Biochemist: The target is the anti-CRISPR protein AcrIIC3: MSMKEHTKISPDTRRKVRKRDKDCCILCGRPWYLECAHYISRAQGGMGIPENLVMLCRDCHFKYDNGGYREEFKKYIRDYLNSTYKNWDEKKLVYDKYSWVGGSDED

The starting binder is a nanobody: QVQLVESGGGLVQAGGSLRLSCAASGSISGVLRAGWYRQAPGKQRELVAAIFGSGSILYADSVKGRFTLSRDNAKNTVYLQMNSLKPEDTAVYYCNVRDEDIYWGQGTQVTVSS

Here is the predicted structure of the unmutated complex.
């Protein structure tokens, strides 16, 4: 599978994330104009998996992607995901095309 | 199941201060986020401030520098210190906690007179 396929959000994954987030923006709590947003962007190889996805309203999503709020909002989204999943690991959210080469458990 | 009880609302003159408290019936350590929303008459409910699991705090732009959110895990209580209050801060303030579910308090009225 290509990076494009690994970073894509499947309909099933989108439904899981919407249900996990209770149909609300995780930042402001609004229940309308919700979008499923990558924490680590697709351009950076961020996978379309629930551990890398949050529901954001359009306004918060825009601010995260395009404004001076990106670094601030990144902190809150990271905190939310890290609190949601036991053993959440930011390093495992990026597609690694070399993972098939041979996995030793190295640091 | 978590029950939330707000207190500390009231009437205050512009420039004054109030401290809101939200006491939870269960532990709030490790919740995904806790904080305050407000709703003025005829307006939509809006976020005021939220504290996330590891302590990051998000403030609405309209309250930055004037309001301070804090959490006391030993007392299972979330506080909102509101300074330099303005008439536009007049609203019902709701405590909110997100864990596996979303919990809301019943609300406490804050009225800021000019």

Where do they meet?

Structural biologist: Numbering each chain sequentially, without an antibody scheme, the binder's CDR1 and CDR2 face a helical stretch of the target, Y76 to T84. CDR3 and part of the framework cover the target's loop from K22 to G29. All structures and outcomes here are computed predictions, not experimental measurements.

Biochemist: What does the binder edit R98H do?

Structural biologist: R98, in CDR3, rests against target D21 and K22 and hydrogen-bonds to target Y80 and the R20 backbone. The variant ranks better and becomes the reference, the best design so far, on which edits build. H98 touches target K22 and Y80 without those bonds. A ring with less positive charge may be more comfortable beside the lysine.

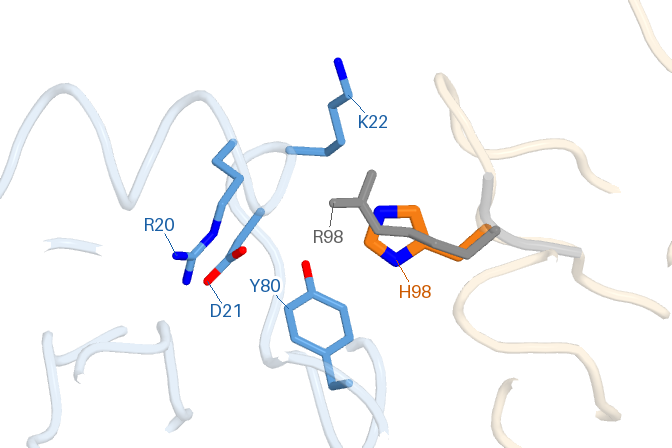
R98H, with the old side chain gray, the new one orange, and target R20, D21, K22 and Y80 blue. The close-ups each come from a single predicted structure, whose polar contacts are dashed; the discussion ignores those that don't recur across predictions.

Biochemist: And F52W, in CDR2?

Structural biologist: F52 lies against target L27, Y76 and D79. The variant is far inferior by the score and cannot be placed reliably. The pocket may be too tight for tryptophan.

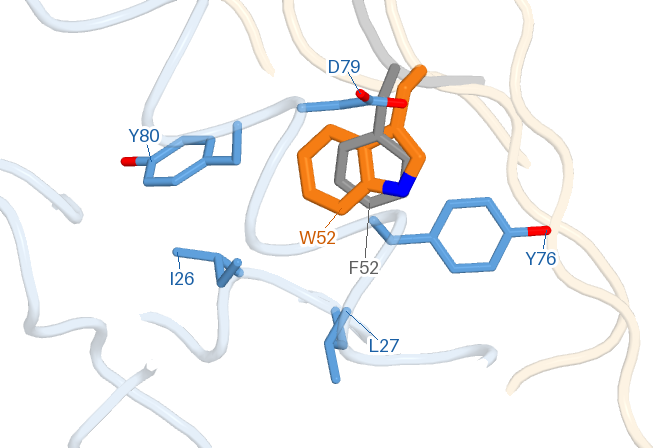
F52W near target L27, Y76, D79 and Y80.

Biochemist: What about H98N with E100S?

Structural biologist: H98 touches target K22 and Y80, while the backbone of binder E100 hydrogen-bonds to that lysine. Predicted affinity is higher, so both edits stay. Target K22 now hydrogen-bonds to binder N98 and the D99 backbone, hardly meets binder S100, and loses its salt bridge with binder D101. CDR3 may fit better this way, though neither edit can be credited alone.

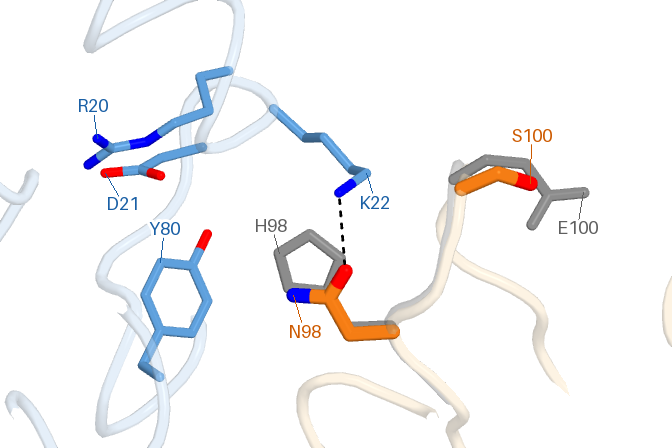
H98N and E100S near target D21, K22 and Y80.

Biochemist: How does R33V fare?

Structural biologist: R33, in CDR1, hydrogen-bonds to the backbone of target I26. This variant ranks far worse, with no dependable binding arrangement. Valine's side chain cannot supply that bond, which probably helps anchor the binder.

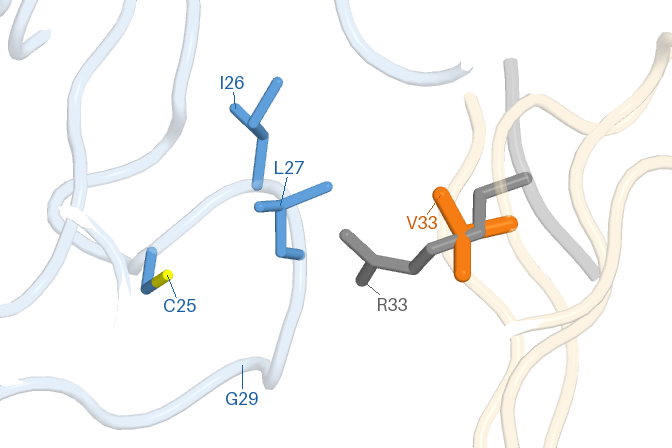
R33V near target C25, I26, L27 and G29.

Biochemist: Suppose CDR3 takes S100D and I102D?

Structural biologist: S100 only grazes target K22, whereas I102 leans on target K22 and C24. Predicted affinity is much lower, and the binder's placement becomes uncertain. Acids near a lysine look attractive, but losing isoleucine's nonpolar contact may outweigh any benefit.

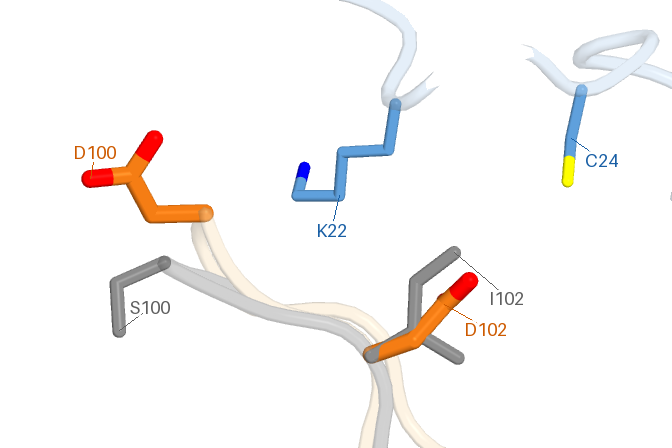
S100D and I102D, laid onto the earlier design's pose, near target K22 and C24.

Biochemist: And S100R with I102S?

Structural biologist: The same contacts with target K22 and C24 are at stake. The pair ranks far worse and yields no convincing complex. Arginine could repel the lysine, or serine could be too small and polar to replace isoleucine.

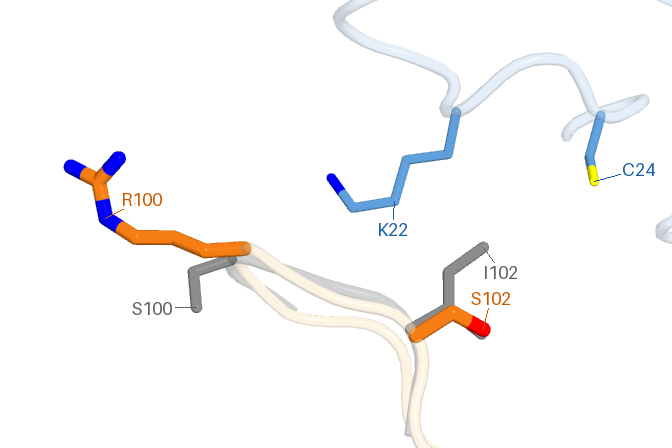
S100R and I102S near target K22 and C24.

Biochemist: What about S100L alone?

Structural biologist: S100 has just its faint contact with target K22. By the score, leucine is far inferior, and no reliable pose emerges. The contacts don't explain this; perhaps the loop's shape is sensitive here.

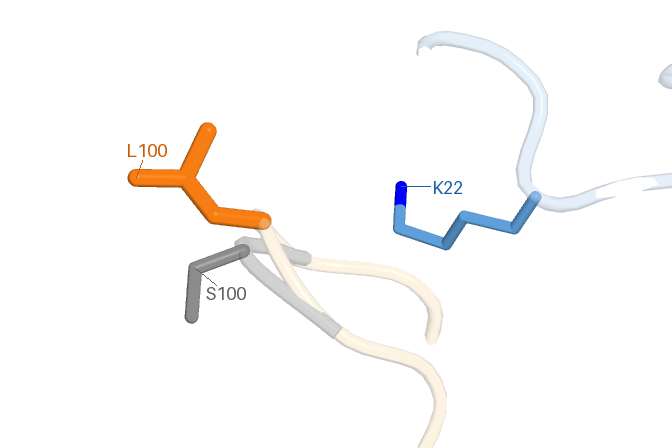
S100L, laid onto the earlier design's pose, near target K22.

Biochemist: What happens with G53F and I102T?

Structural biologist: In CDR2, the G53 backbone hydrogen-bonds to target D79; I102 contacts target K22 and C24. The variant ranks far worse, its docking unresolved. Phenylalanine may distort a turn that needs glycine, or threonine may weaken the nonpolar contact.

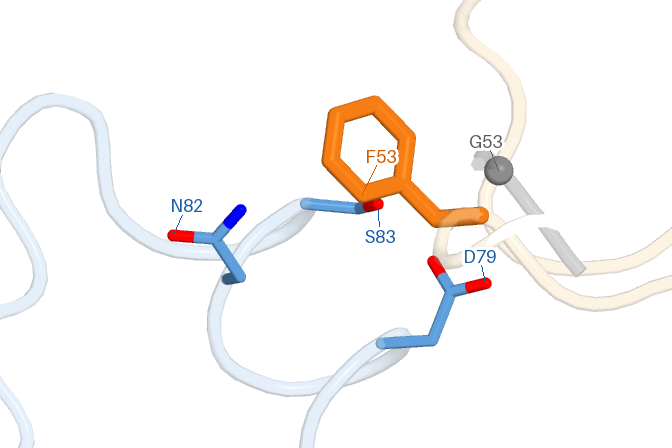
G53F, laid onto the earlier design's pose, near target D79, N82 and S83.

Biochemist: And L32F with S100K?

Structural biologist: L32, in CDR1, sits against target Y80 and S83, and S100 skims target K22. Predicted affinity is much lower. F32 keeps only target Y80, and K100 finds no steady partner. Binder F52 and L58 lose target L27, and F52 also loses target D79. The larger ring may displace CDR2, although the lysine could contribute.

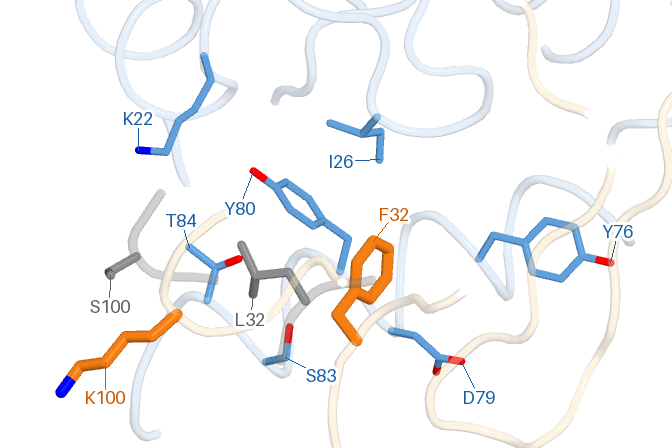
L32F and S100K with target K22, D79, Y80 and S83.

Biochemist: What does N98W do?

Structural biologist: N98 hydrogen-bonds to target K22. The variant is superior by the score and becomes the reference. W98 settles against target C24, I26 and Y80. Elsewhere, the binder's S56 backbone gains a hydrogen bond to target D79, while binder F52 loses target L27. Covering that largely nonpolar patch probably repays the lost bond to the lysine.

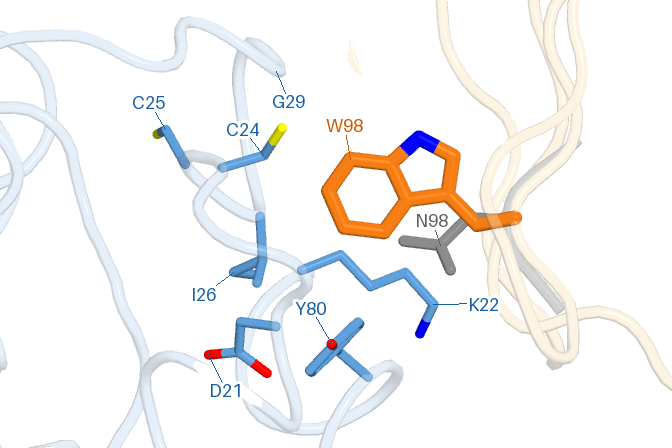
N98W near target K22, C24, I26 and Y80.

Biochemist: And S100N?

Structural biologist: S100 still makes marginal contact with target K22. The variant ranks about the same, so the reference keeps serine. Asparagine is equally peripheral, suggesting that either small, neutral, polar residue will serve.

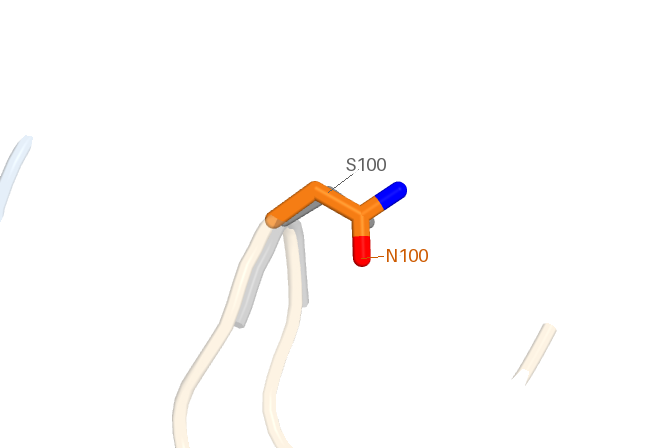
S100N, with no target residue close enough to be drawn.

Biochemist: How about S54R, in CDR2?

Structural biologist: S54 hydrogen-bonds to target D79 through both backbone and side chain. Predicted affinity is higher, and the edit joins the reference. R54 keeps the backbone bond, lies along target D79 and N82, and hydrogen-bonds to the latter's side chain and backbone. The binder's G55 backbone also gains a bond to target D79. Arginine's reach seems to extend the polar network along the helix.

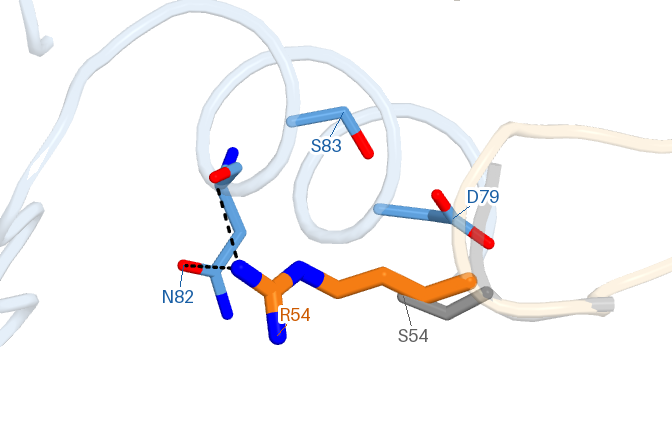
S54R near target D79, N82 and S83.

Biochemist: What follows from L32D with R54T?

Structural biologist: L32 contacts target Y80, S83 and T84, and R54 engages target D79 and N82. This pair is far inferior by the score, with no trustworthy placement. Burying aspartate may be costly, and threonine probably lacks the reach, but their effects cannot be separated.

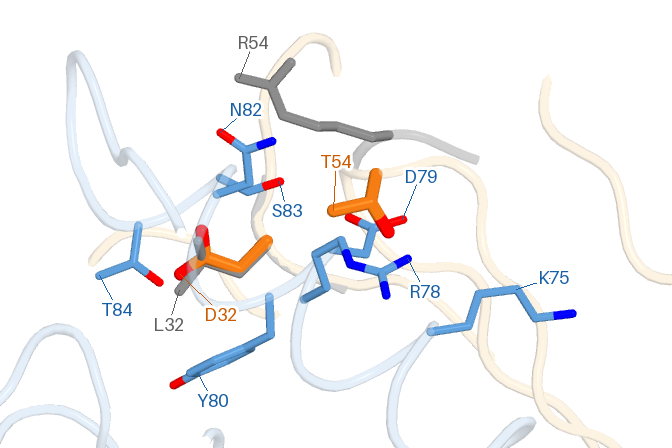
L32D and R54T, laid onto the earlier design's pose, near target D79, Y80, N82, S83 and T84.

Biochemist: And I102W?

Structural biologist: I102 now rests on target K22. The variant ranks far worse. W102 touches target K22, C24 and G29, while binder W98 trades target C24 for D21 and K22. The two tryptophans may compete for one patch, so added contact need not mean a better fit.

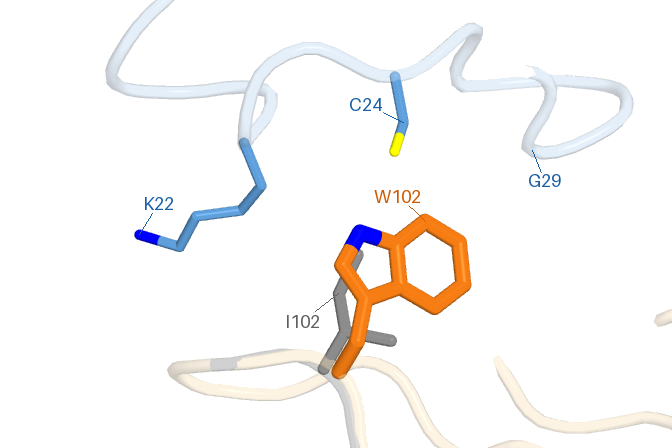
I102W near target K22, C24 and G29.

Biochemist: What about R54N?

Structural biologist: R54 holds its bonds to target D79 and N82. With asparagine, predicted affinity is much lower. The binder adopts a different pose, where N54 touches target I26 and hydrogen-bonds to target Y80 and the D21 backbone. Lost reach cannot be the whole explanation, since serine supports the original pose; asparagine may suit this turn poorly.

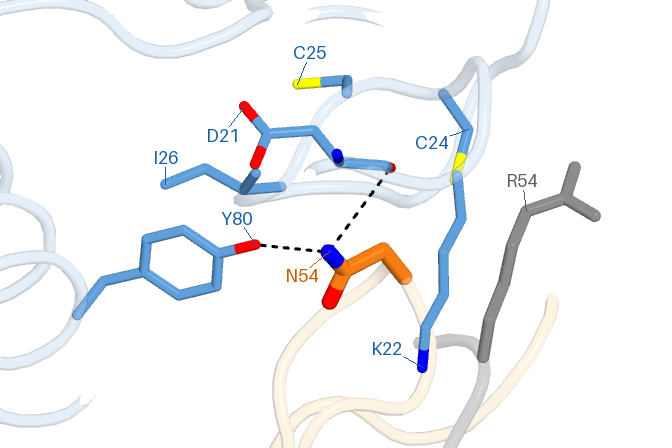
R54N, with the old binder laid onto the new pose, near target D21, I26 and Y80.

Biochemist: And L32Y with G55D?

Structural biologist: L32 nestles against target Y80, S83 and T84, and the G55 backbone bonds to target D79. The variant ranks far worse and leaves the binding geometry in doubt. Tyrosine could crowd the helix, or the new aspartate could repel target D79.

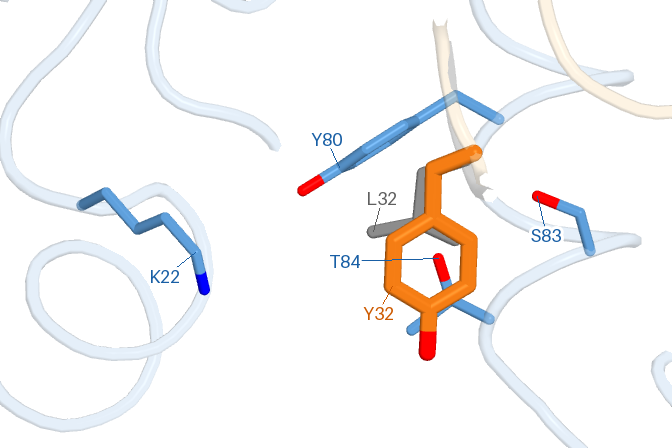
L32Y near target Y80, S83 and T84.

Biochemist: Which design comes out best overall?

Structural biologist: The one carrying S54R, R98W and E100S: QVQLVESGGGLVQAGGSLRLSCAASGSISGVLRAGWYRQAPGKQRELVAAIFGRGSILYADSVKGRFTLSRDNAKNTVYLQMNSLKPEDTAVYYCNVWDSDIYWGQGTQVTVSS

It ranks far better than the start, and its interface is predicted with confidence.

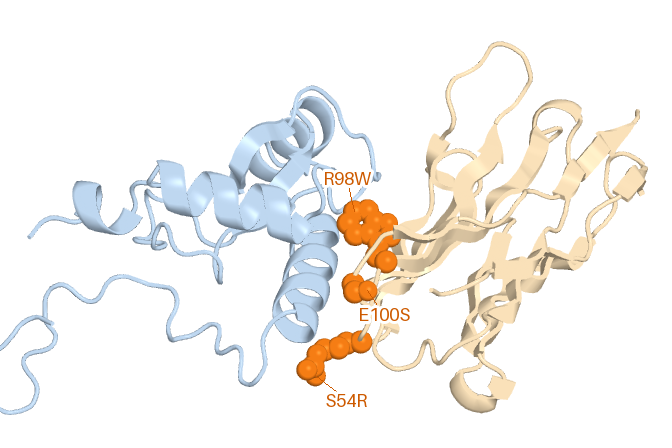
The whole final complex, target pale blue and binder pale orange, with side chains that differ from the start as orange spheres.

Biochemist: So what does this target want from a binder?

Structural biologist: The predictions favor tryptophan at binder position 98, covering target C24, I26 and Y80, and arginine at 54, reaching target N82 while the CDR2 backbone bonds to target D79. They favor keeping binder L32 and F52 against the helix, R33 bonded to the target's loop backbone, I102 against target K22, and a small, neutral, polar residue at 100. Binder framework contacts, including Y37 and L47 on target C28 and K64 paired with target E72, persist but are untested.

They disfavor tryptophan at binder positions 52 and 102, valine at 33, asparagine at 54 and leucine at 100. Aromatic or acidic residues at 32, polar ones at 102, and replacements for G53 or G55 also look risky, though that evidence comes only from paired edits.